Q: The target is a bacterial DUF86 domain-containing protein.

Target sequence: MSKRRDHDYVLDIIEALNRLEAYTADLSYEEFWHDTKTQDAVIRNIEVIGEAVKNLSPRLRRTSPQIPWRDMARARDKLIHHYFGINYEIVWTIATEELKTLQAKIEAVLTDLRQEK

Starting nanobody sequence: EVQLVESGGGLVQPGGSLRLSCAASGFTFSKRWMSWVRQAPGKGLEWVAVIFPYTLATDYVDSVKGRFTISRDNAKKSLYLQMNSLRAEDTAVYYCARVSFFLSPGDQGGFDVRGQGTLVTVSS

This is the structural model for those sequences.
């Protein structure tokens, strides 16, 4: 049961990462800055990643220590910098530069979950 | 390999000026937030200035506002700190740092890469 729940949450993380890439792939930052619908969609998927990670078993997190689970779980907190609420240049940097490195690592976790008895 | 190499430090009298440079390699410099941080003798790291990659907006710690100017040249992959009206309390090792908001490996103000530093000594 916990492996099935972990499998579902890992799938949620992968889907959110795929959506972040799709939503930003053909945009410049200037286009993103003027696109409030895409801004909201990007923020929502970053939050989905954080919530999915919070629901992963402690065992999965311990067996995959190369993944920054704590940082991912606190994803919403990282969108707010200083004083003025959401900084969209921070949102853009997270979505297009920092999260991009995680996709292959998370897919490897899914593969490992499927191969365990 | 990601590298940041600082230069331009030295000994200067109070009221003097220095310009620090940082050469970046191994990453897409134009897409990253960059900072200067400093460490005075016997103290922890202090954030000094930040420059944004897209808007080029800047921000500074209060103690250097009006005296220091951070800038970047994306074509040369270089970060700069122009320091004017230097004071004894500005004496420190100055580090060029790449900002990380999400994947920071440490608790050093959200920096994932830092150079070796360049020493600035302000002494009469």
């Amino acid at each position: 049961m916990s492996k099935r729940r972990d499998h579902d949450y890992v799938l949620d993380i992968i889907e959110a990462l795929n959506r972040l890439e799709a939503y930003t792939a053909d945009l410049s930052y200037e286009e993103f800055w003027h696109d409030t619908k895409t801004q909201d969609a990007v923020i929502r998927n970053i939050e989905v990643i954080g919530e999915a990670v919070k629901n992963l078993s402690p065992r999965l997190r311990r067996t995959s220590p190369q993944i920054p689970w704590r940082d991912m779980a606190r994803a919403r907190d990282k969108l707010i910098h200083h004083y003025f609420g959401i900084n969209y240049e921070i949102v853009w940097t997270i979505a297009t530069e920092e999260l991009k490195t995680l996709q292959a690592k998370i897919e490897a976790v899914l593969t490992d979950l499927r191969q365990e008895k | 390999e990601v590298q940041l190499v600082e230069s331009g430090g030295g000994l200067v009298q109070p009221g003097g000026s220095l310009r620090l440079s940082c050469a970046a390699s191994g990453f897409t410099f134009s897409k990253r937030w960059m900072s200067w941080v400093r460490q005075a003798p016997g103290k922890g790291l202090e954030w000094v200035a930040v420059i944004f990659p897209y808007t080029l907006a800047t921000d500074y710690v209060d103690s250097v506002k009006g005296r220091f100017t951070i800038s970047r040249d994306n074509a040369k992959k270089s970060l700069y700190l122009q320091m004017n009206s230097l004071r004894a309390e500005d004496t420190a090792v100055y580090y060029c740092a790449r900002v990380s908001f999400f994947l920071s490996p440490g608790d050093q103000g959200g920096f994932d890469v830092r150079g070796q530093g360049t020493l600035v000594t302000v002494s009469s």

A: All structures and binding effects here are computed estimates that experiments would need to confirm.

Q: With each chain numbered sequentially, the binder's P53 lies in CDR2, against E89 on a target helix. Suppose P53K is introduced. What happens to binding?

A: It probably weakens greatly. No reliable complex is predicted, despite the opposite charges of lysine and glutamate. The long side chain may not fit.

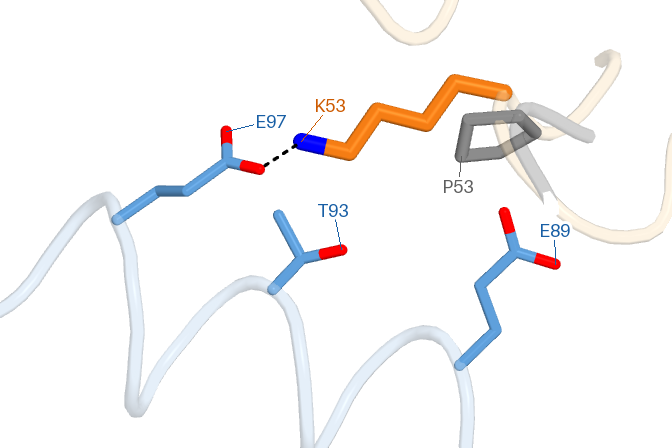
P53K, with the old side chain in gray, the new one in orange, and target residues E89, T93 and E97 in blue. The close-ups each come from a single predicted structure, whose polar contacts are dashed; the text follows the consensus of the predictions, so the two can differ.

Q: Next door, Y54 rests against the target's Y29, E89 and W92, hydrogen bonding to W92 and making a backbone hydrogen bond with E89. What is the net effect of Y54W?

A: A large predicted loss against the starting design. The binder's placement becomes uncertain, perhaps because the double ring is too bulky here.

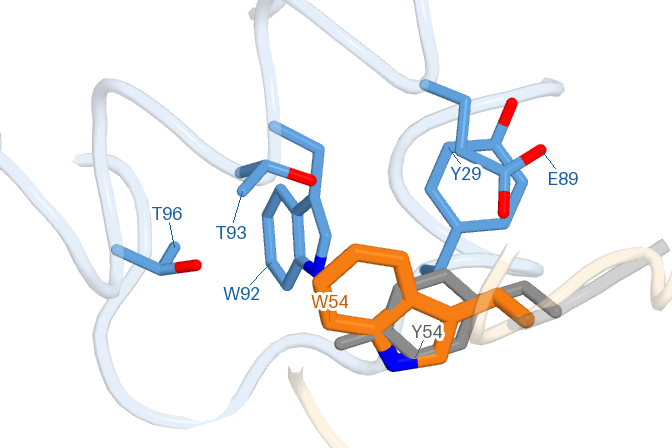
Y54W beside target residues Y29, E89 and W92.

Q: Is P53N, which also replaces the proline touching the target's E89, deleterious?

A: Yes, severely so in the prediction, which yields no dependable pose. Asparagine is neutral, so size or the loss of proline's rigidity may matter more than charge.

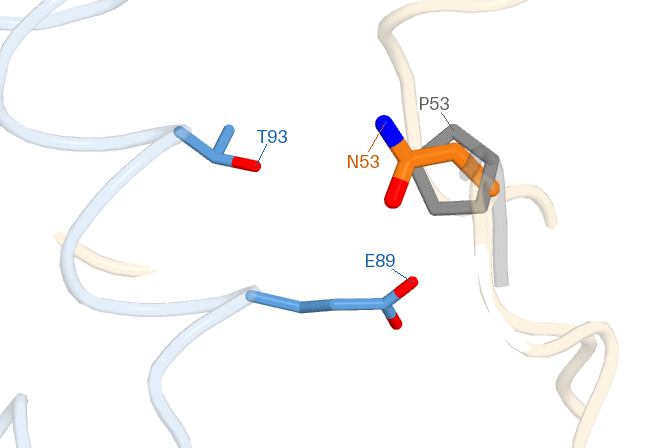
P53N near target residues E89 and T93.

Q: In CDR3, F101 contacts the target's H81, I90 and I94, while L103 contacts P68 and E98. Both have backbone hydrogen bonds with E98. Would a variant with F101R and L103Y bind less well than the template, which is still the starting design?

A: Yes, it is expected to bind far less well, and its contacts cannot be trusted. Putting a charge against two isoleucines is a plausible cost, but this step does not separate the mutations.

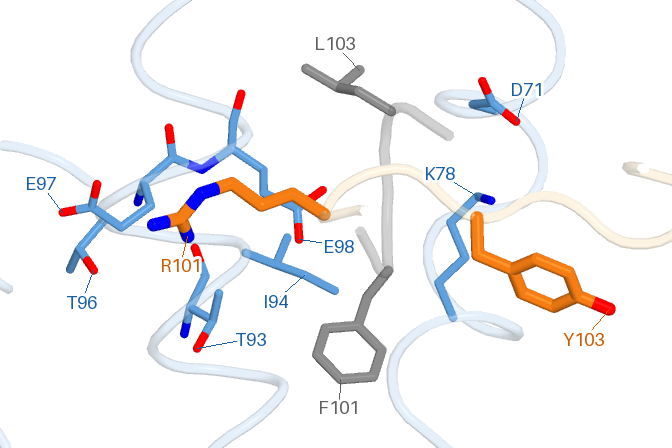
F101R and L103Y laid onto the template's pose, with target residues including D71, K78, I94 and E98.

Q: Suppose P53H replaces the proline beside the target's E89, and F101K replaces the ring on its H81, I90 and I94. What happens?

A: Binding likely falls sharply, with no convincing complex. Histidine may crowd its site, and lysine may suit the hydrophobic patch poorly. Either could be responsible.

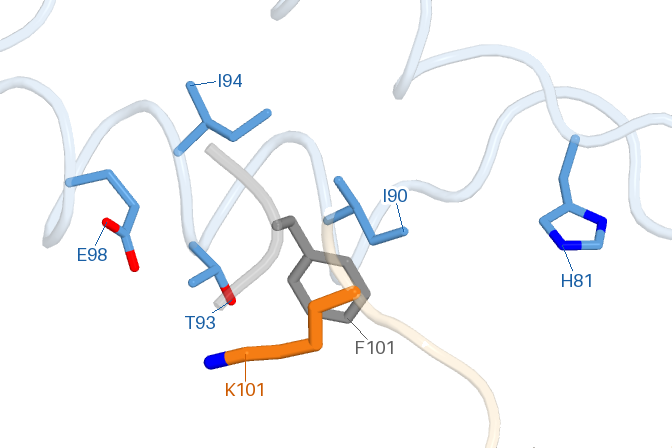
F101K among target residues H81, I90, T93, I94 and E98.

Q: F52 in CDR2 touches the target's E89. F102 in CDR3 sits among the target's D71, M72, A75, K78, I94, E98 and L99, with backbone hydrogen bonds to K78 and E98. What is the net effect of F52H with F102Y?

A: A heavy loss in computed binding, leaving the pose unresolved. Both mutations make a ring more polar, which could make it harder to bury.

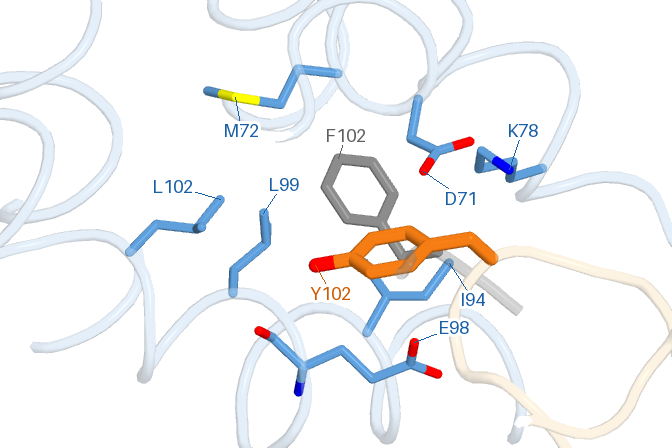
F102Y laid onto the template's pose, with target residues including D71, M72, K78 and L99.

Q: Is Y54L deleterious, given that the tyrosine lies against the target's Y29, E89 and W92?

A: Yes, predicted binding is weaker. There is no reliable structure to explain it, but branched leucine may copy the flat ring's packing poorly, and it lacks the hydroxyl.

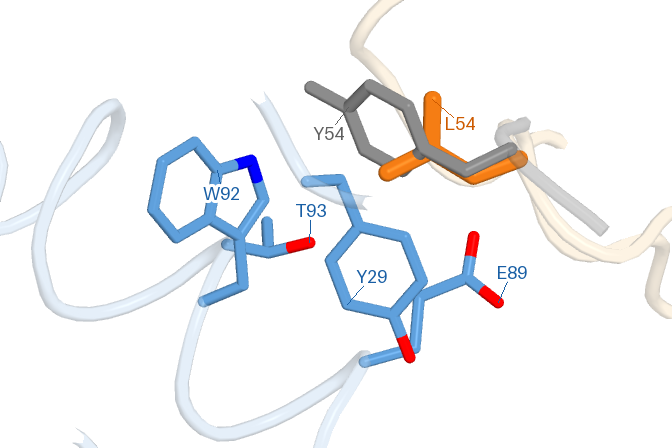
Y54L with target residues Y29, E89, W92 and T93.

Q: K31 in CDR1 packs against the target's E97 and forms a salt bridge with it, while P53 leans on E89. Would a variant with K31R and P53A bind less well than the template?

A: No, it is predicted to bind better, and it becomes the template. R31 keeps both interactions with E97, and A53 makes a backbone hydrogen bond with E89. Unlike proline, alanine has a backbone NH to donate, and it is smaller than the other replacements tried there. That may help, though neither mutation is tested alone.

Elsewhere, the binder's W33 leaves the target's T93 and hydrogen bonds to E89, F101 gains contact with T93, and F102 loses its backbone bond with K78.

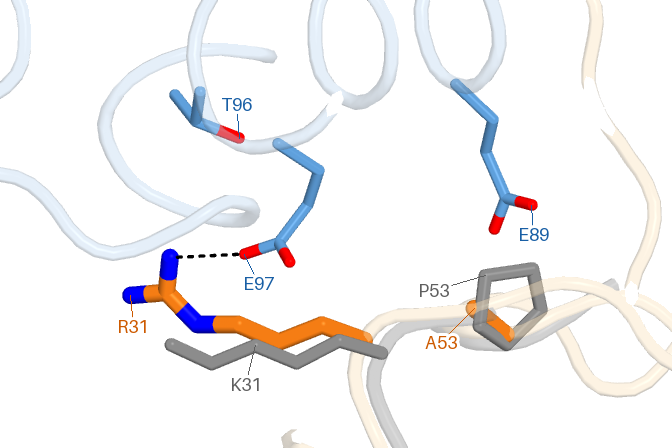
K31R and P53A with target residues E89, T96 and E97.

Q: R32 in CDR1 lies against the target's E97, and S104 in CDR3 just grazes D71. Suppose R32K and S104F are introduced. What happens?

A: Binding probably becomes much weaker, and no trustworthy pose emerges. Lysine may miss arginine's packing, or phenylalanine may be too large for serine's place.

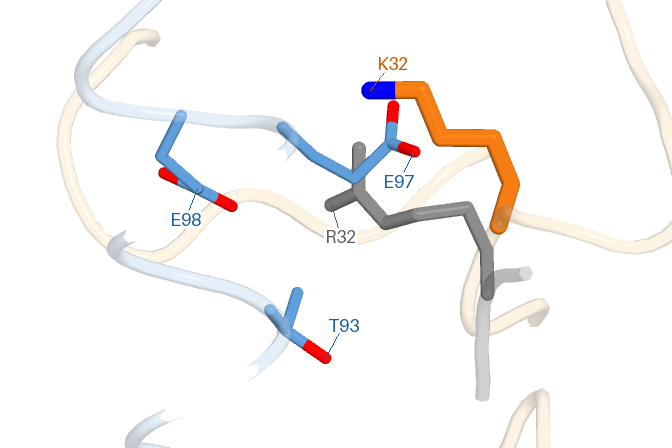
R32K near target residues T93, E97 and E98.

Q: What is the net effect of F102Y alone, where the phenylalanine nestles among target residues including M72, A75, I94 and L99?

A: A large predicted loss, with no settled placement. One added hydroxyl is enough, which suggests that this pocket lacks either room or a partner for it.

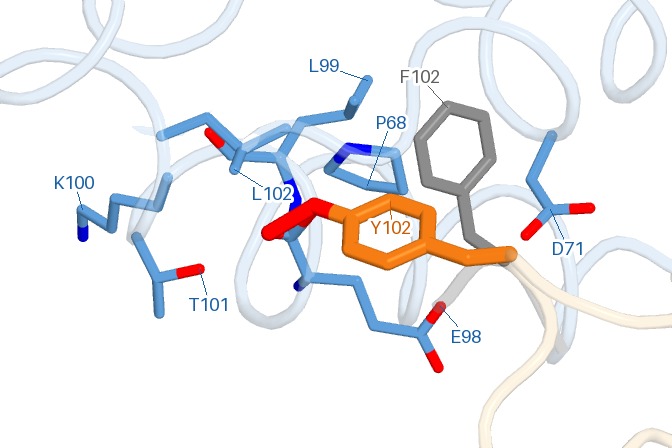
F102Y with target residues including P68, D71, E98 and L99.

Q: Is F102L, which takes the ring out of that same pocket, deleterious?

A: No, it is predicted to be advantageous, and it joins the template. The binder's L102 contacts the target's D71, E98 and L99, keeps the backbone bond with E98 and regains the one with K78. It touches less of the target, but a smaller hydrophobic side chain may let the loop sit better.

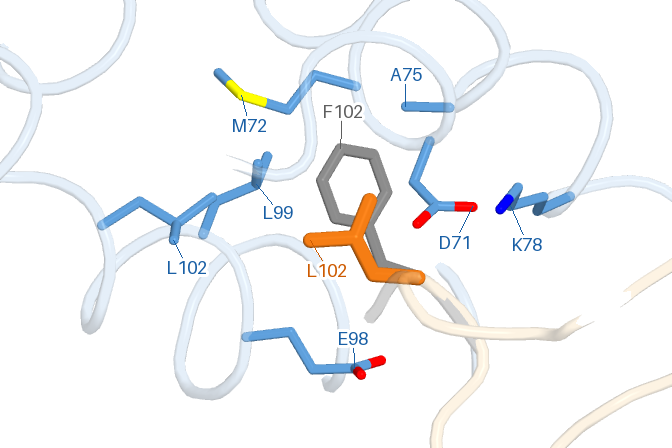
F102L among target residues including D71, K78, E98 and L99.

Q: Would L102G, removing that leucine from the target's D71, E98 and L99, give a variant that binds less well?

A: Yes, far less well by the prediction, which offers no firm pose. Glycine probably leaves the pocket empty and loosens the loop.

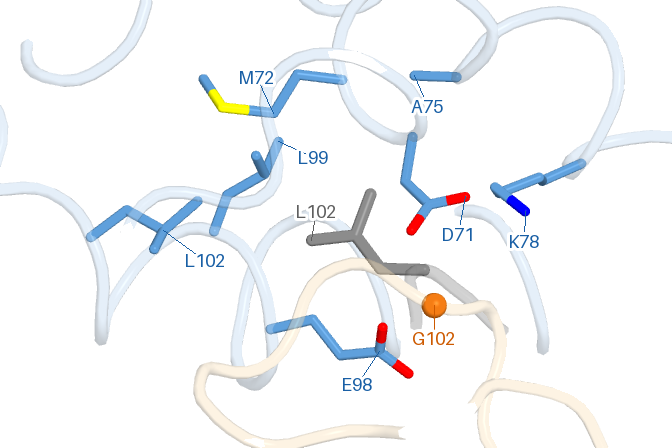
Binder mutation L102G with target residues including D71, M72, A75 and L99.

Q: Suppose Y54S shortens the side chain lying on the target's Y29, E89 and W92. What happens to binding?

A: It likely weakens. Serine still touches Y29 and E89 and keeps the backbone bond, but neither packs against W92 nor hydrogen bonds to it. Reaching W92 appears to matter.

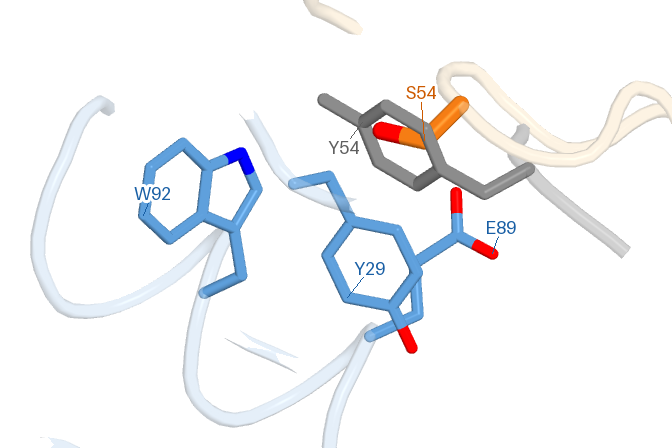
Y54S beside target residues Y29, E89 and W92.

Q: W33 in CDR1 contacts the target's E89 and I90 and hydrogen bonds to E89, while P105 in CDR3 has no consistent target contact. What is the net effect of W33A with P105D?

A: A large predicted gain, and both enter the template. A33 only brushes E89, while D105 forms salt bridges with the target's R74 and K78. Pairing an acid with these basic helix residues is a plausible cause, but removing the bulky tryptophan could also contribute, and this step cannot divide the credit.

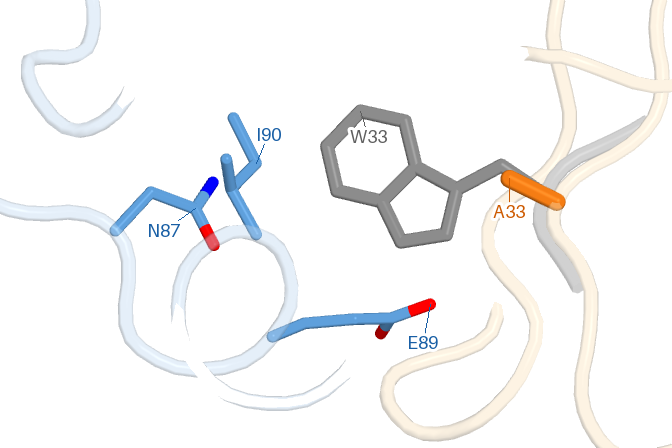
W33A near target residues N87, E89 and I90.

Q: In this template, Y54 still contacts the target's Y29, E89 and W92 and hydrogen bonds to W92. Is Y54M deleterious?

A: No, it is about neutral in the prediction, and the template keeps tyrosine. Methionine preserves the packing and the backbone bond with E89, without the hydrogen bond to W92. A good fit may therefore count for more than that bond.

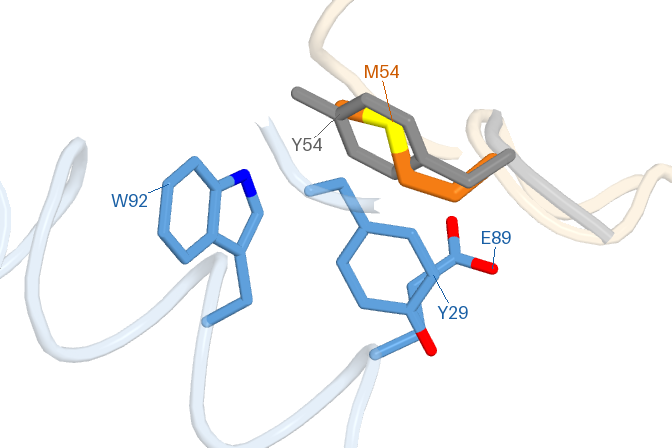
Y54M beside target residues Y29, E89 and W92.

Q: The binder's S104 now has a backbone hydrogen bond with the target's K78. Would a variant combining S104E with Y54L, at the site on Y29, E89 and W92, bind less well?

A: Yes, it is expected to bind less well. L54 keeps the packing and backbone bond but loses the hydrogen bond to W92. E104 trades serine's bond for a backbone bond with the target's D71 and a salt bridge with K78. These contacts do not readily explain the loss, although Y54L alone is also unfavorable in the starting design.

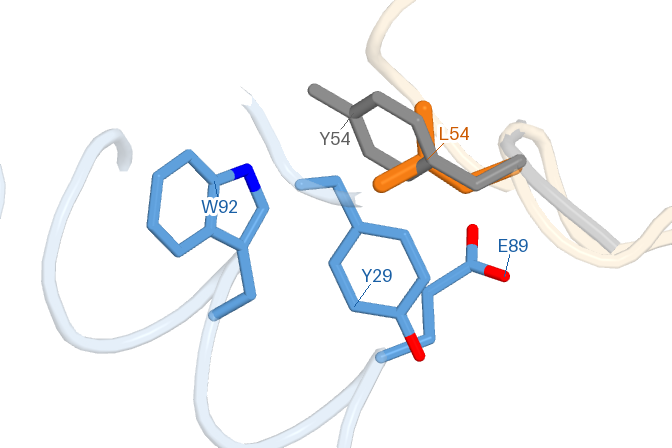
Y54L against target residues Y29, E89 and W92.

Q: Suppose R31K replaces the arginine salt-bridged to the target's E97, and S104N replaces the serine bonded to K78. What happens to binding?

A: Probably little change, so the template stands. K31 touches E97 without the salt bridge, and N104 keeps the backbone bond with K78. Both seem tolerated, unless their effects cancel.

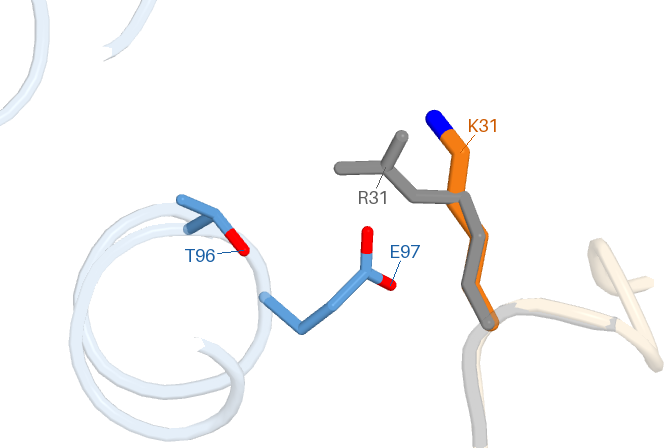
R31K near target residues T96 and E97.

Q: Which design ranks highest overall?

A: The one carrying K31R, W33A, P53A, F102L and P105D, which is predicted to bind far better than the start.

Its sequence: EVQLVESGGGLVQPGGSLRLSCAASGFTFSRRAMSWVRQAPGKGLEWVAVIFAYTLATDYVDSVKGRFTISRDNAKKSLYLQMNSLRAEDTAVYYCARVSFLLSDGDQGGFDVRGQGTLVTVSS

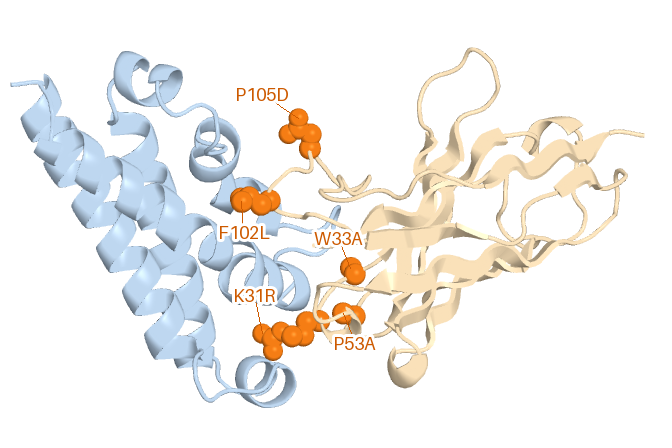
The final complex, with the target in pale blue, the binder in pale orange, and side chains that differ from the start as orange spheres.

Q: What does this target want from a binder?

A: The predictions favor a CDR3 with a hydrophobic center and polar anchors. F101 covers the target's I90, T93 and I94, the binder's L102 fits beside D71 and L99, and L103 rests on P68 and D71. Binder residues 100 to 102 hydrogen bond with the target's E98, and an aspartate at 105 pairs with its R74 and K78.

In CDR2, they favor backbone hydrogen bonds from positions 53 to 55 to the target's E89, with F52 packed alongside, a small alanine at 53, and tyrosine or methionine at 54 reaching W92. In CDR1, basic residues at 31 and 32 face the target's E97, and position 33 need not be large.

They disfavor tyrosine or glycine at binder position 102, larger polar residues at 53, and tryptophan, leucine or serine at 54. Positive charge at 101 and a bulky ring at 104 also look risky, though that evidence comes only from paired mutations.